The target is the chromosome partitioning protein ParA from Pseudomonadota.

Target sequence: MRTVAIAINKGGVGKTTLTKHLGTAATAAGLNVIILDMDSQQNATSWGKRRSQQRDEPLPVVRFVTENDLAEELERARAAGCDVALIDTPPGRSAEAPAAVEAADFVLIPFWLESDAFDGLGKTAGLARRLGTPAVGVLNFATPNSRSHEDAARSVLDALNVSMSPVVLHRYEAYRLANPKGLTVQEMEPDSRAAAEIAALWEWLSAEVQLCTDAQVQEGAA

Starting nanobody, numbered sequentially along the chain: QVQLVESGGGMVQPGGSLRLSCAASGFAFSSYAMSWVRRAPGKGPEWVSTINRNGDSTYYADSVKGRFTISRDNAKNTLYLQMNSLKPEDTALYYCARGFLPPDYVNQSGYWGQGTQVTVSS

A model of the two together, with the target as the first chain:
Amino acid sequence: MRTVAIAINKGGVGKTTLTKHLGTAATAAGLNVIILDMDSQQNATSWGKRRSQQRDEPLPVVRFVTENDLAEELERARAAGCDVALIDTPPGRSAEAPAAVEAADFVLIPFWLESDAFDGLGKTAGLARRLGTPAVGVLNFATPNSRSHEDAARSVLDALNVSMSPVVLHRYEAYRLANPKGLTVQEMEPDSRAAAEIAALWEWLSAEVQLCTDAQVQEGAA
Amino acid sequence: QVQLVESGGGMVQPGGSLRLSCAASGFAFSSYAMSWVRRAPGKGPEWVSTINRNGDSTYYADSVKGRFTISRDNAKNTLYLQMNSLKPEDTALYYCARGFLPPDYVNQSGYWGQGTQVTVSS
């Protein structure tokens, strides 16, 4: 089992959206997935309930957990055959984000350029570095066809000595429309650029955390 | 339109055996892991077993390890649970579920069929 924390000490950067979309992508790749929602607002948990009730779709599994229960829930998931656990952390300075980073094999740090994300990004990356846990920044909400956003994001991450994801997530209305329906962009608009970006990000992440998917197994047998 | 229909339950003496079946339709069965969940009288749901989509990895609750065997036939869209050395505490309504769905991770109450009753009486 691999554990990935989606963490930054800043709200409004798309942590929950990224968690839901990566969880759905991992599920579609044939992996056993759990989303552990550590946010008291329970946005990922509510999405999971809408998904089950409105769309008749049970997967991925979403569960609300507290800091104190995190280690036990991860152990129970591992024993039950979970392949990947995604931890959605709350915004701000709370005990949940450090607990998630400490439990993780890999940390994704979503950020965007219109926020004070530099402080939150630096703090999360610093914690991961102290623990020896790989951490990578993911630029989110980029404007389509704007190279300046990528260049600026790279400069920020370079200044913080943090690696950047090769995949940038752009601003698409599909993300906003999918959420109340209990869907992801891959399900709502599978041929869209948004869906392609999530698929590429998942493919990159699965390689980074050394997850074996059915496609990777089949390709290796050739 | 997802449908999961459990069968093969019944009454059996302690030490006996039963084989449960789950007929799946309305989805690409071979694309999903599958699970068995049980609900004993007066108790919440308990995860029993999970099998991955191609059948090469299986997982069991400690209470059933060595006695129960999960399997699947992707050509027939059917999930199985072979239950050997049955005990009175195995008495429950048994449900199949699509995916990795341990009972303590409930975000989808009622998302399994009507189940099949297993009664182990001494």

All structures and binding outcomes here come from computation rather than experiment.

The first variant combines T50W and D104Y. The binder's Thr50, in CDR2, grazes target Asn32 and Ala80, while its Asp104, in CDR3, makes a salt bridge to target Arg76 and a backbone hydrogen bond to Arg63. The pair is predicted to weaken binding greatly. No reliable pose emerges; the lost charge or the added bulk could be responsible.

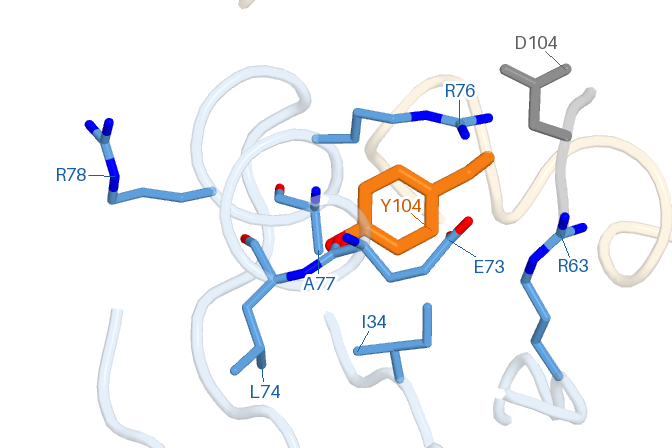
D104Y laid onto the earlier pose near target Arg63 and Arg76, with the old side chain gray, the new one orange and target residues blue. The close-ups each come from a single predicted structure, whose polar contacts are dashed; the text follows the consensus of the predictions, so the two can differ.

A28T changes a CDR1 residue with no stable target contact. It likely makes the nanobody neither a tighter nor a looser binder in the model. The threonine finds no partner either, and the starting sequence remains the working design.

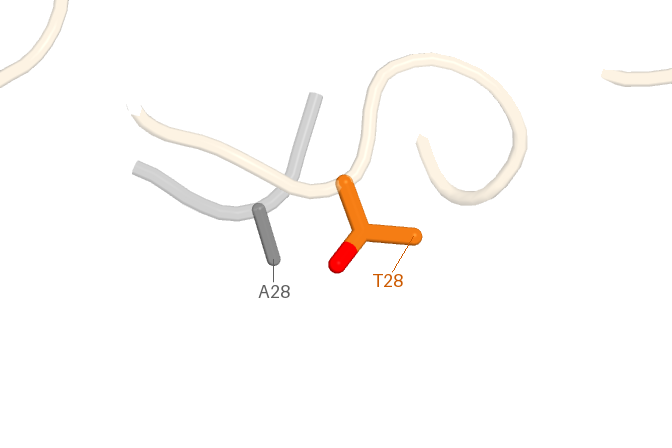
A28T, with no target residue near enough to draw.

F100I, V106I and N107A all lie in CDR3. The binder's Phe100 rests against target Asn32, Val33, Ala77, Ala80, Gly81 and Cys82; its Val106 has no steady partner, and its Asn107 brushes target Lys49 and Ser52. Carrying these mutations, the binder is expected to attach less firmly. It cannot be placed with confidence, and I suspect the missing ring, since the other two residues touched so little.

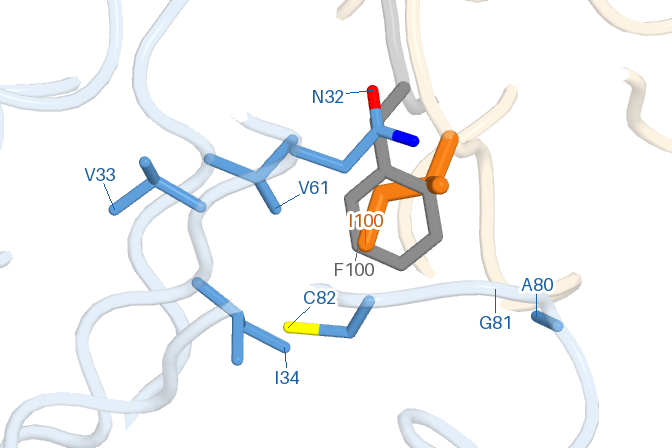
F100I beside target Asn32, Val33 and Cys82.

F100T replaces that same ring on its own. It is predicted to weaken binding sharply, leaving no convincing pose. A small polar side chain probably cannot cover the largely nonpolar patch under the phenylalanine.

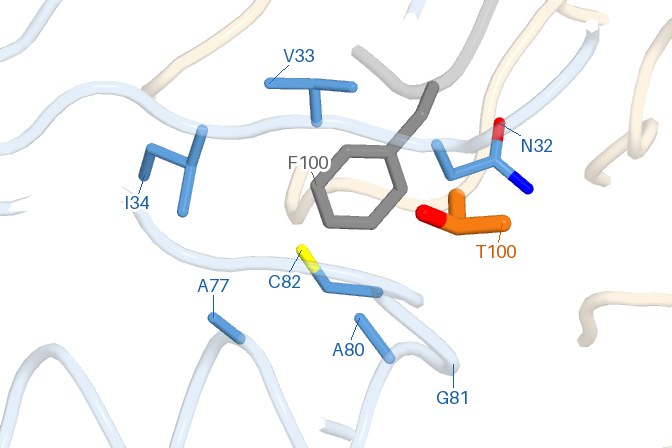
F100T beside target Asn32, Ala77 and Ala80.

The next variant joins F100V to G99L and Q108L. Besides the ring, this replaces the binder's Gly99, which skims target Leu59, and its Gln108, which leans on target Pro58. The prediction is a much looser binder with no settled placement. Valine may be too short for the patch, though either leucine could contribute.

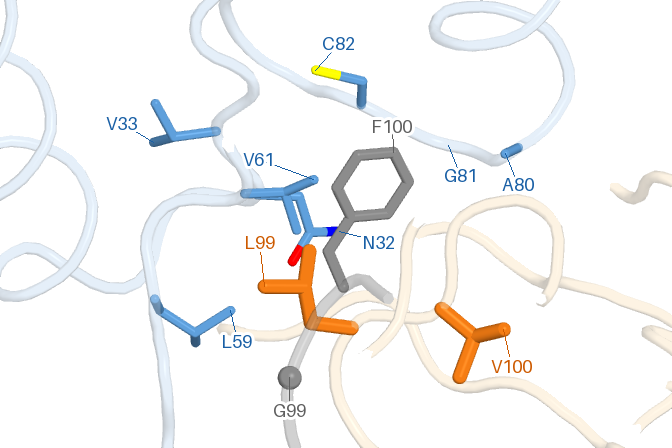
F100V and G99L near target Asn32, Leu59 and Val61.

Y105E replaces a CDR3 tyrosine that lies against target Ile34, Val61 and Arg63 and hydrogen-bonds to Glu73. With it, the binder is expected to attach more firmly, and this becomes the working design. The glutamate holds no steady contact, while the binder's Phe100 gains target Val61. That hardly explains an improvement after so much is given up.

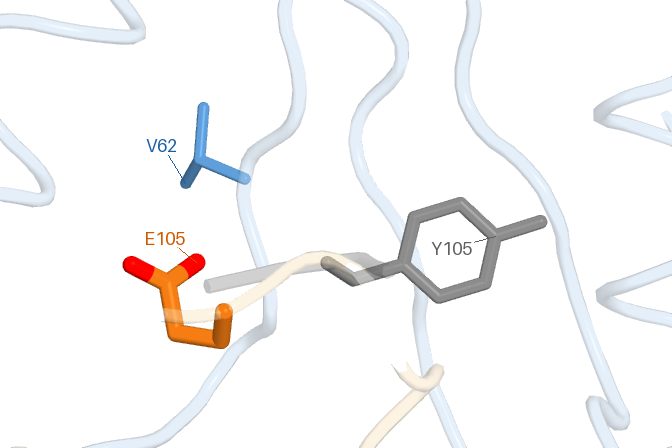
Y105E near target Val62, with the old binder laid onto the new pose.

Y59R changes a CDR2 tyrosine that covers target Ala80 and Gly81. It greatly weakens predicted binding, and no dependable complex results. A long, charged side chain plausibly suits these small, uncharged residues poorly.

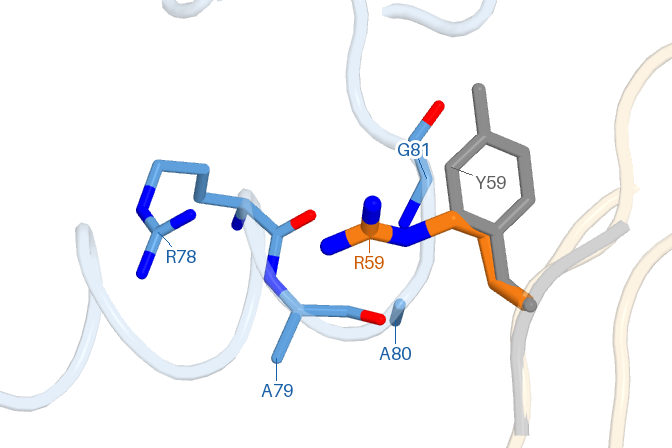
Y59R laid onto the earlier pose, near target Arg78, Ala80 and Gly81.

L101G, E105Y and Y111F come together in CDR3. The binder's Leu101 just reaches target Val61, and its Glu105 is unengaged. Its Tyr111 lies along target Ser52, Asp56, Glu57 and Pro58, hydrogen-bonding to Ser52 and the Glu57 backbone. The set is predicted to make a much tighter binder and is carried forward.

The pose shifts, and the restored Tyr105 sits against target Ile34, Val61, Arg63, Glu73 and Ala77, with a hydrogen bond to Glu73. The binder's Tyr32 meets target Glu57, its Pro102 meets target Arg76, and its Asp104 gains a salt bridge to that arginine. Its Gly101 only grazes target Ala80, its Phe111 has no steady contact, and its Phe100 leaves target Ala77. Glycine may let the loop settle around the tyrosine, but no single mutation can take the credit.

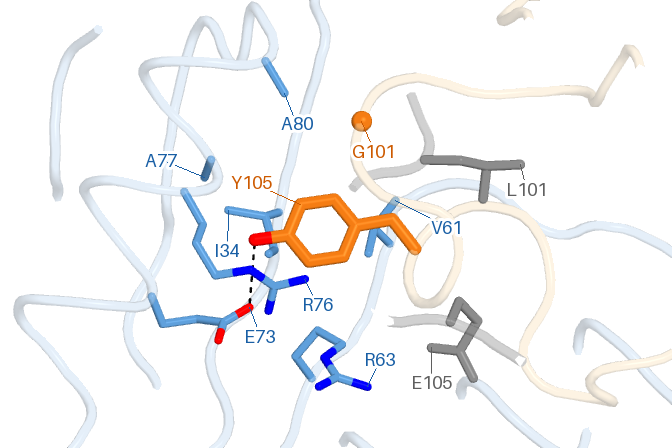
E105Y and L101G near target Ile34, Glu73 and Ala80, with the old binder laid onto the new pose.

A28T now returns with S31K, at two CDR1 positions lacking stable contacts. Carrying both, the binder is predicted to hold on more firmly, and they join the working design. Its Thr28 hydrogen-bonds to target Asp56, and its Lys31 lies against target Pro58. The binder's Tyr32 trades its bond to target Glu57 and contact with Leu59 for hydrogen bonds to Asp56 and the Glu57 backbone. Its Pro102 gains target Ala80, while its Arg98 loses a bond to the target Asp56 backbone. Since A28T alone did nothing earlier, it may need the lysine or the shifted pose to reach this acidic loop.

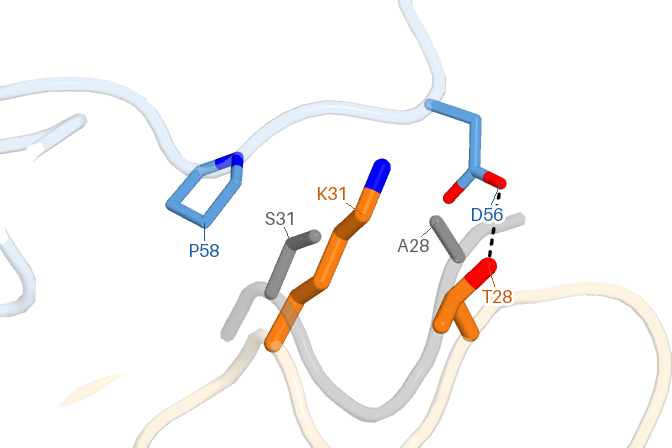
S31K and A28T beside target Asp56 and Pro58.

F100I is next paired with Q108E. The binder's Phe100 now touches target Asn32, Val33, Val61 and Cys82, and its Gln108 rests on target Val61 and Val62, hydrogen-bonding to the latter's backbone. The pair weakens computed binding severely. In a shifted pose, the isoleucine reaches target Ala80 but misses Val33 and Val61, the glutamate is unengaged, and the binder's Tyr32 loses its hydrogen bonds. Both mutations may matter: isoleucine lacks the ring's reach, and glutamate's side chain cannot donate a hydrogen bond.

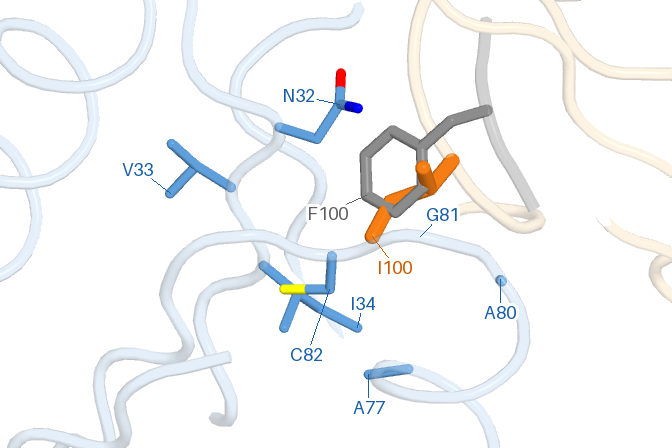
F100I among target Asn32, Val33, Ala80 and Cys82.

Y105E is tried again, now removing a tyrosine seated among target Ile34, Val61, Arg63, Glu73 and Ala77. This time the model gives a far looser binder, with no credible pose. The present loop arrangement may depend on the ring and force a carboxylate toward target Glu73, whereas the earlier one could leave it free.

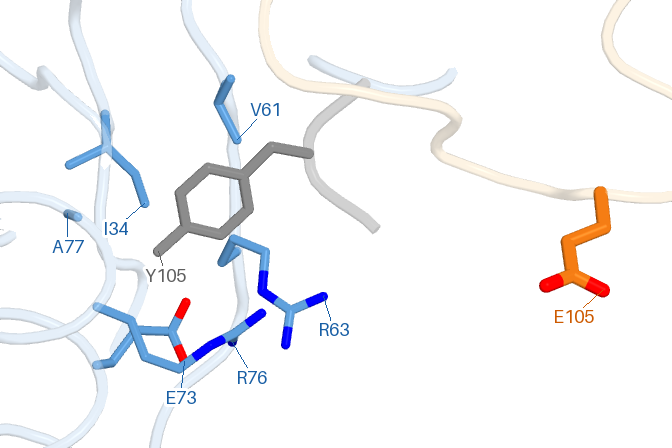
Y105E laid onto the earlier pose, near target Ile34, Arg63 and Glu73.

Another variant repeats F100I and Q108E, whose original residues share target Val61, and adds G101L where glycine skims target Ala80. The binder is expected to attach much less firmly. The pose moves, with the leucine against target Ala77 and Ala80 and the glutamate salt-bridged to target Lys49. These gains apparently cannot compensate: the isoleucine again misses both valines, and the binder's Lys31 leaves target Pro58.

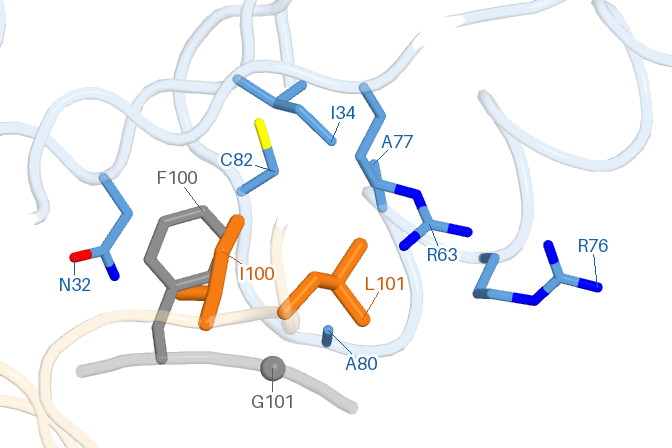
F100I and G101L near target Asn32, Ala77 and Ala80.

R53S and F100L remove the Phe100 ring together with a CDR2 arginine that touches target Gly30 and pairs with Asp214. They are predicted to weaken binding greatly, and the placement becomes uncertain. Leucine may be a poor substitute for a flat ring, but losing the salt bridge confounds the comparison.

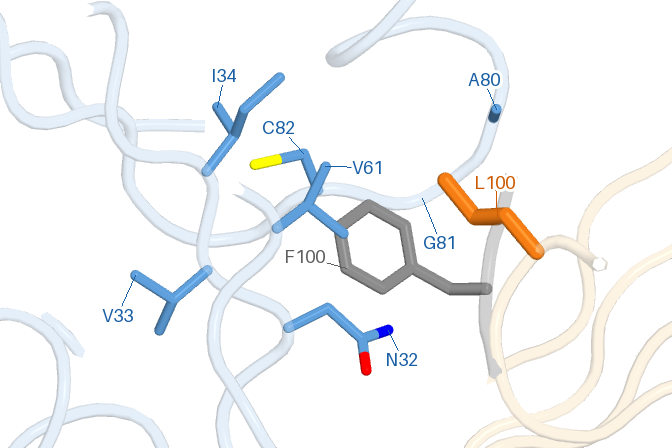
F100L laid onto the earlier pose, near target Val33, Val61 and Cys82.

T28D, Y59N and R98T span all three CDRs. The binder's Thr28 hydrogen-bonds to target Asp56, which its Arg98 merely brushes, and its Tyr59 covers target Ala80 and Gly81. The modelled binder is neither appreciably tighter nor looser, so the working design stays. The asparagine keeps the tyrosine's contacts, while the aspartate and threonine find no steady partner. Small rearrangements, including binder Ser109 meeting target Leu59, may offset the losses.

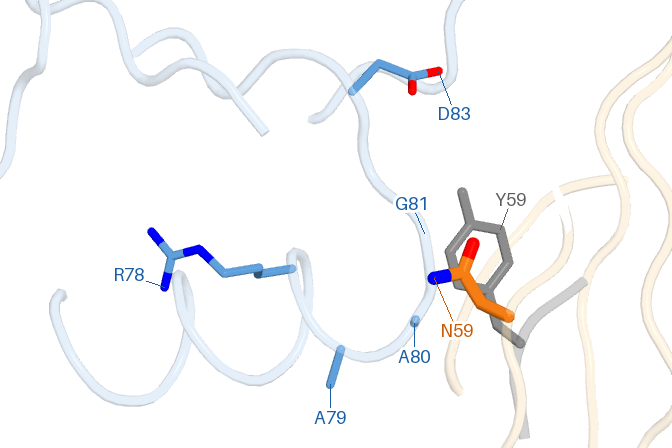
Y59N beside target Ala80, Gly81 and Asp83.

K31S, Q108G and F111Y replace the lysine on target Pro58, the glutamine on target Val61 and Val62, and an unengaged phenylalanine. With these, the binder is predicted to attach less firmly. The pose shifts and the tyrosine reaches target Asp56 and Pro58, but neither the serine nor the glycine holds a contact. Those losses probably outweigh the gain.

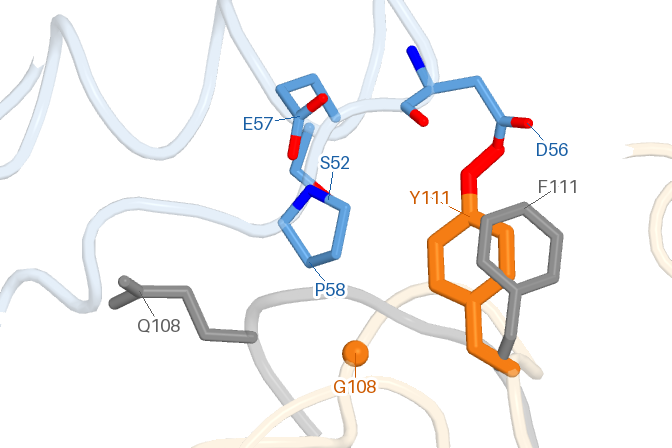
Q108G and F111Y near target Asp56 and Pro58, with the old binder laid onto the new pose.

Y59M, G101W and D104Y alter two binder residues next to target Ala80, plus the aspartate that bridges target Arg63 and Arg76 despite lying near Glu73. Predicted binding weakens drastically, with no trustworthy pose. Both variants containing D104Y fare badly, which suggests the charge matters, though each also introduces a bulky tryptophan.

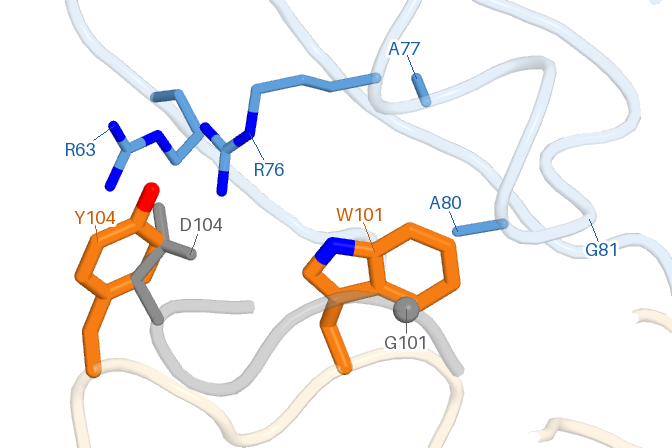
D104Y and G101W laid onto the earlier pose, near target Arg63, Arg76 and Ala80.

Y105A cuts the tyrosine between target Ile34 and Glu73 back to a methyl group. It makes a much looser binder in the prediction. The alanine retains only target Val61, the pose shifts, and the binder's Lys31 and Tyr32 lose contacts with the acidic loop. Since no charge is added, the tyrosine itself appears necessary in this arrangement.

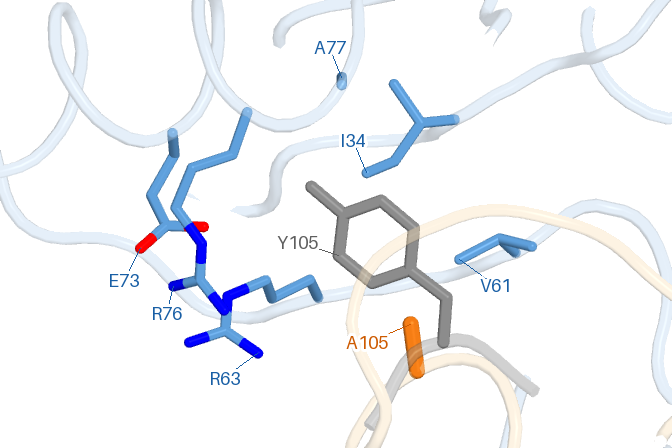
Y105A among target Ile34, Val61, Arg63 and Glu73.

The best design overall is the working design, which differs from the start by A28T, S31K, L101G and Y111F. It is predicted to bind far better than the start, with a confidently modelled interface.

Final sequence: QVQLVESGGGMVQPGGSLRLSCAASGFTFSKYAMSWVRRAPGKGPEWVSTINRNGDSTYYADSVKGRFTISRDNAKNTLYLQMNSLKPEDTALYYCARGFGPPDYVNQSGFWGQGTQVTVSS

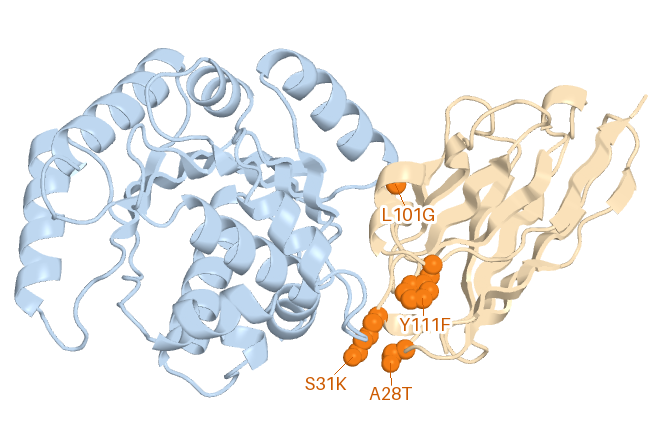
The final complex, with the target pale blue, the binder pale orange and side chains that differ from the start as orange spheres.

Against ParA, the predictions favor two aromatic anchors in the binder's CDR3: Phe100 on target Asn32, Val33, Val61 and Cys82, and, in the final pose, Tyr105 on target Ile34, Val61 and Arg63 with a hydrogen bond to Glu73. Evidence from combined mutations also supports an acidic residue at 104 facing target Arg63 and Arg76, glutamine at 108 against the target Val62 backbone, and glycine at 101. At the edges, the binder's Thr28, Lys31 and Tyr32 engage the target loop from Asp56 to Pro58, and its Arg53 pairs with target Asp214. Its Trp47 and an uncharged residue at 59 cover target Ala80.

The predictions disfavor smaller, nonaromatic residues at binder position 100, arginine at 59, and removing Tyr105 from the final arrangement. Less certainly, they argue against giving up the charge at 104 or the amide at 108.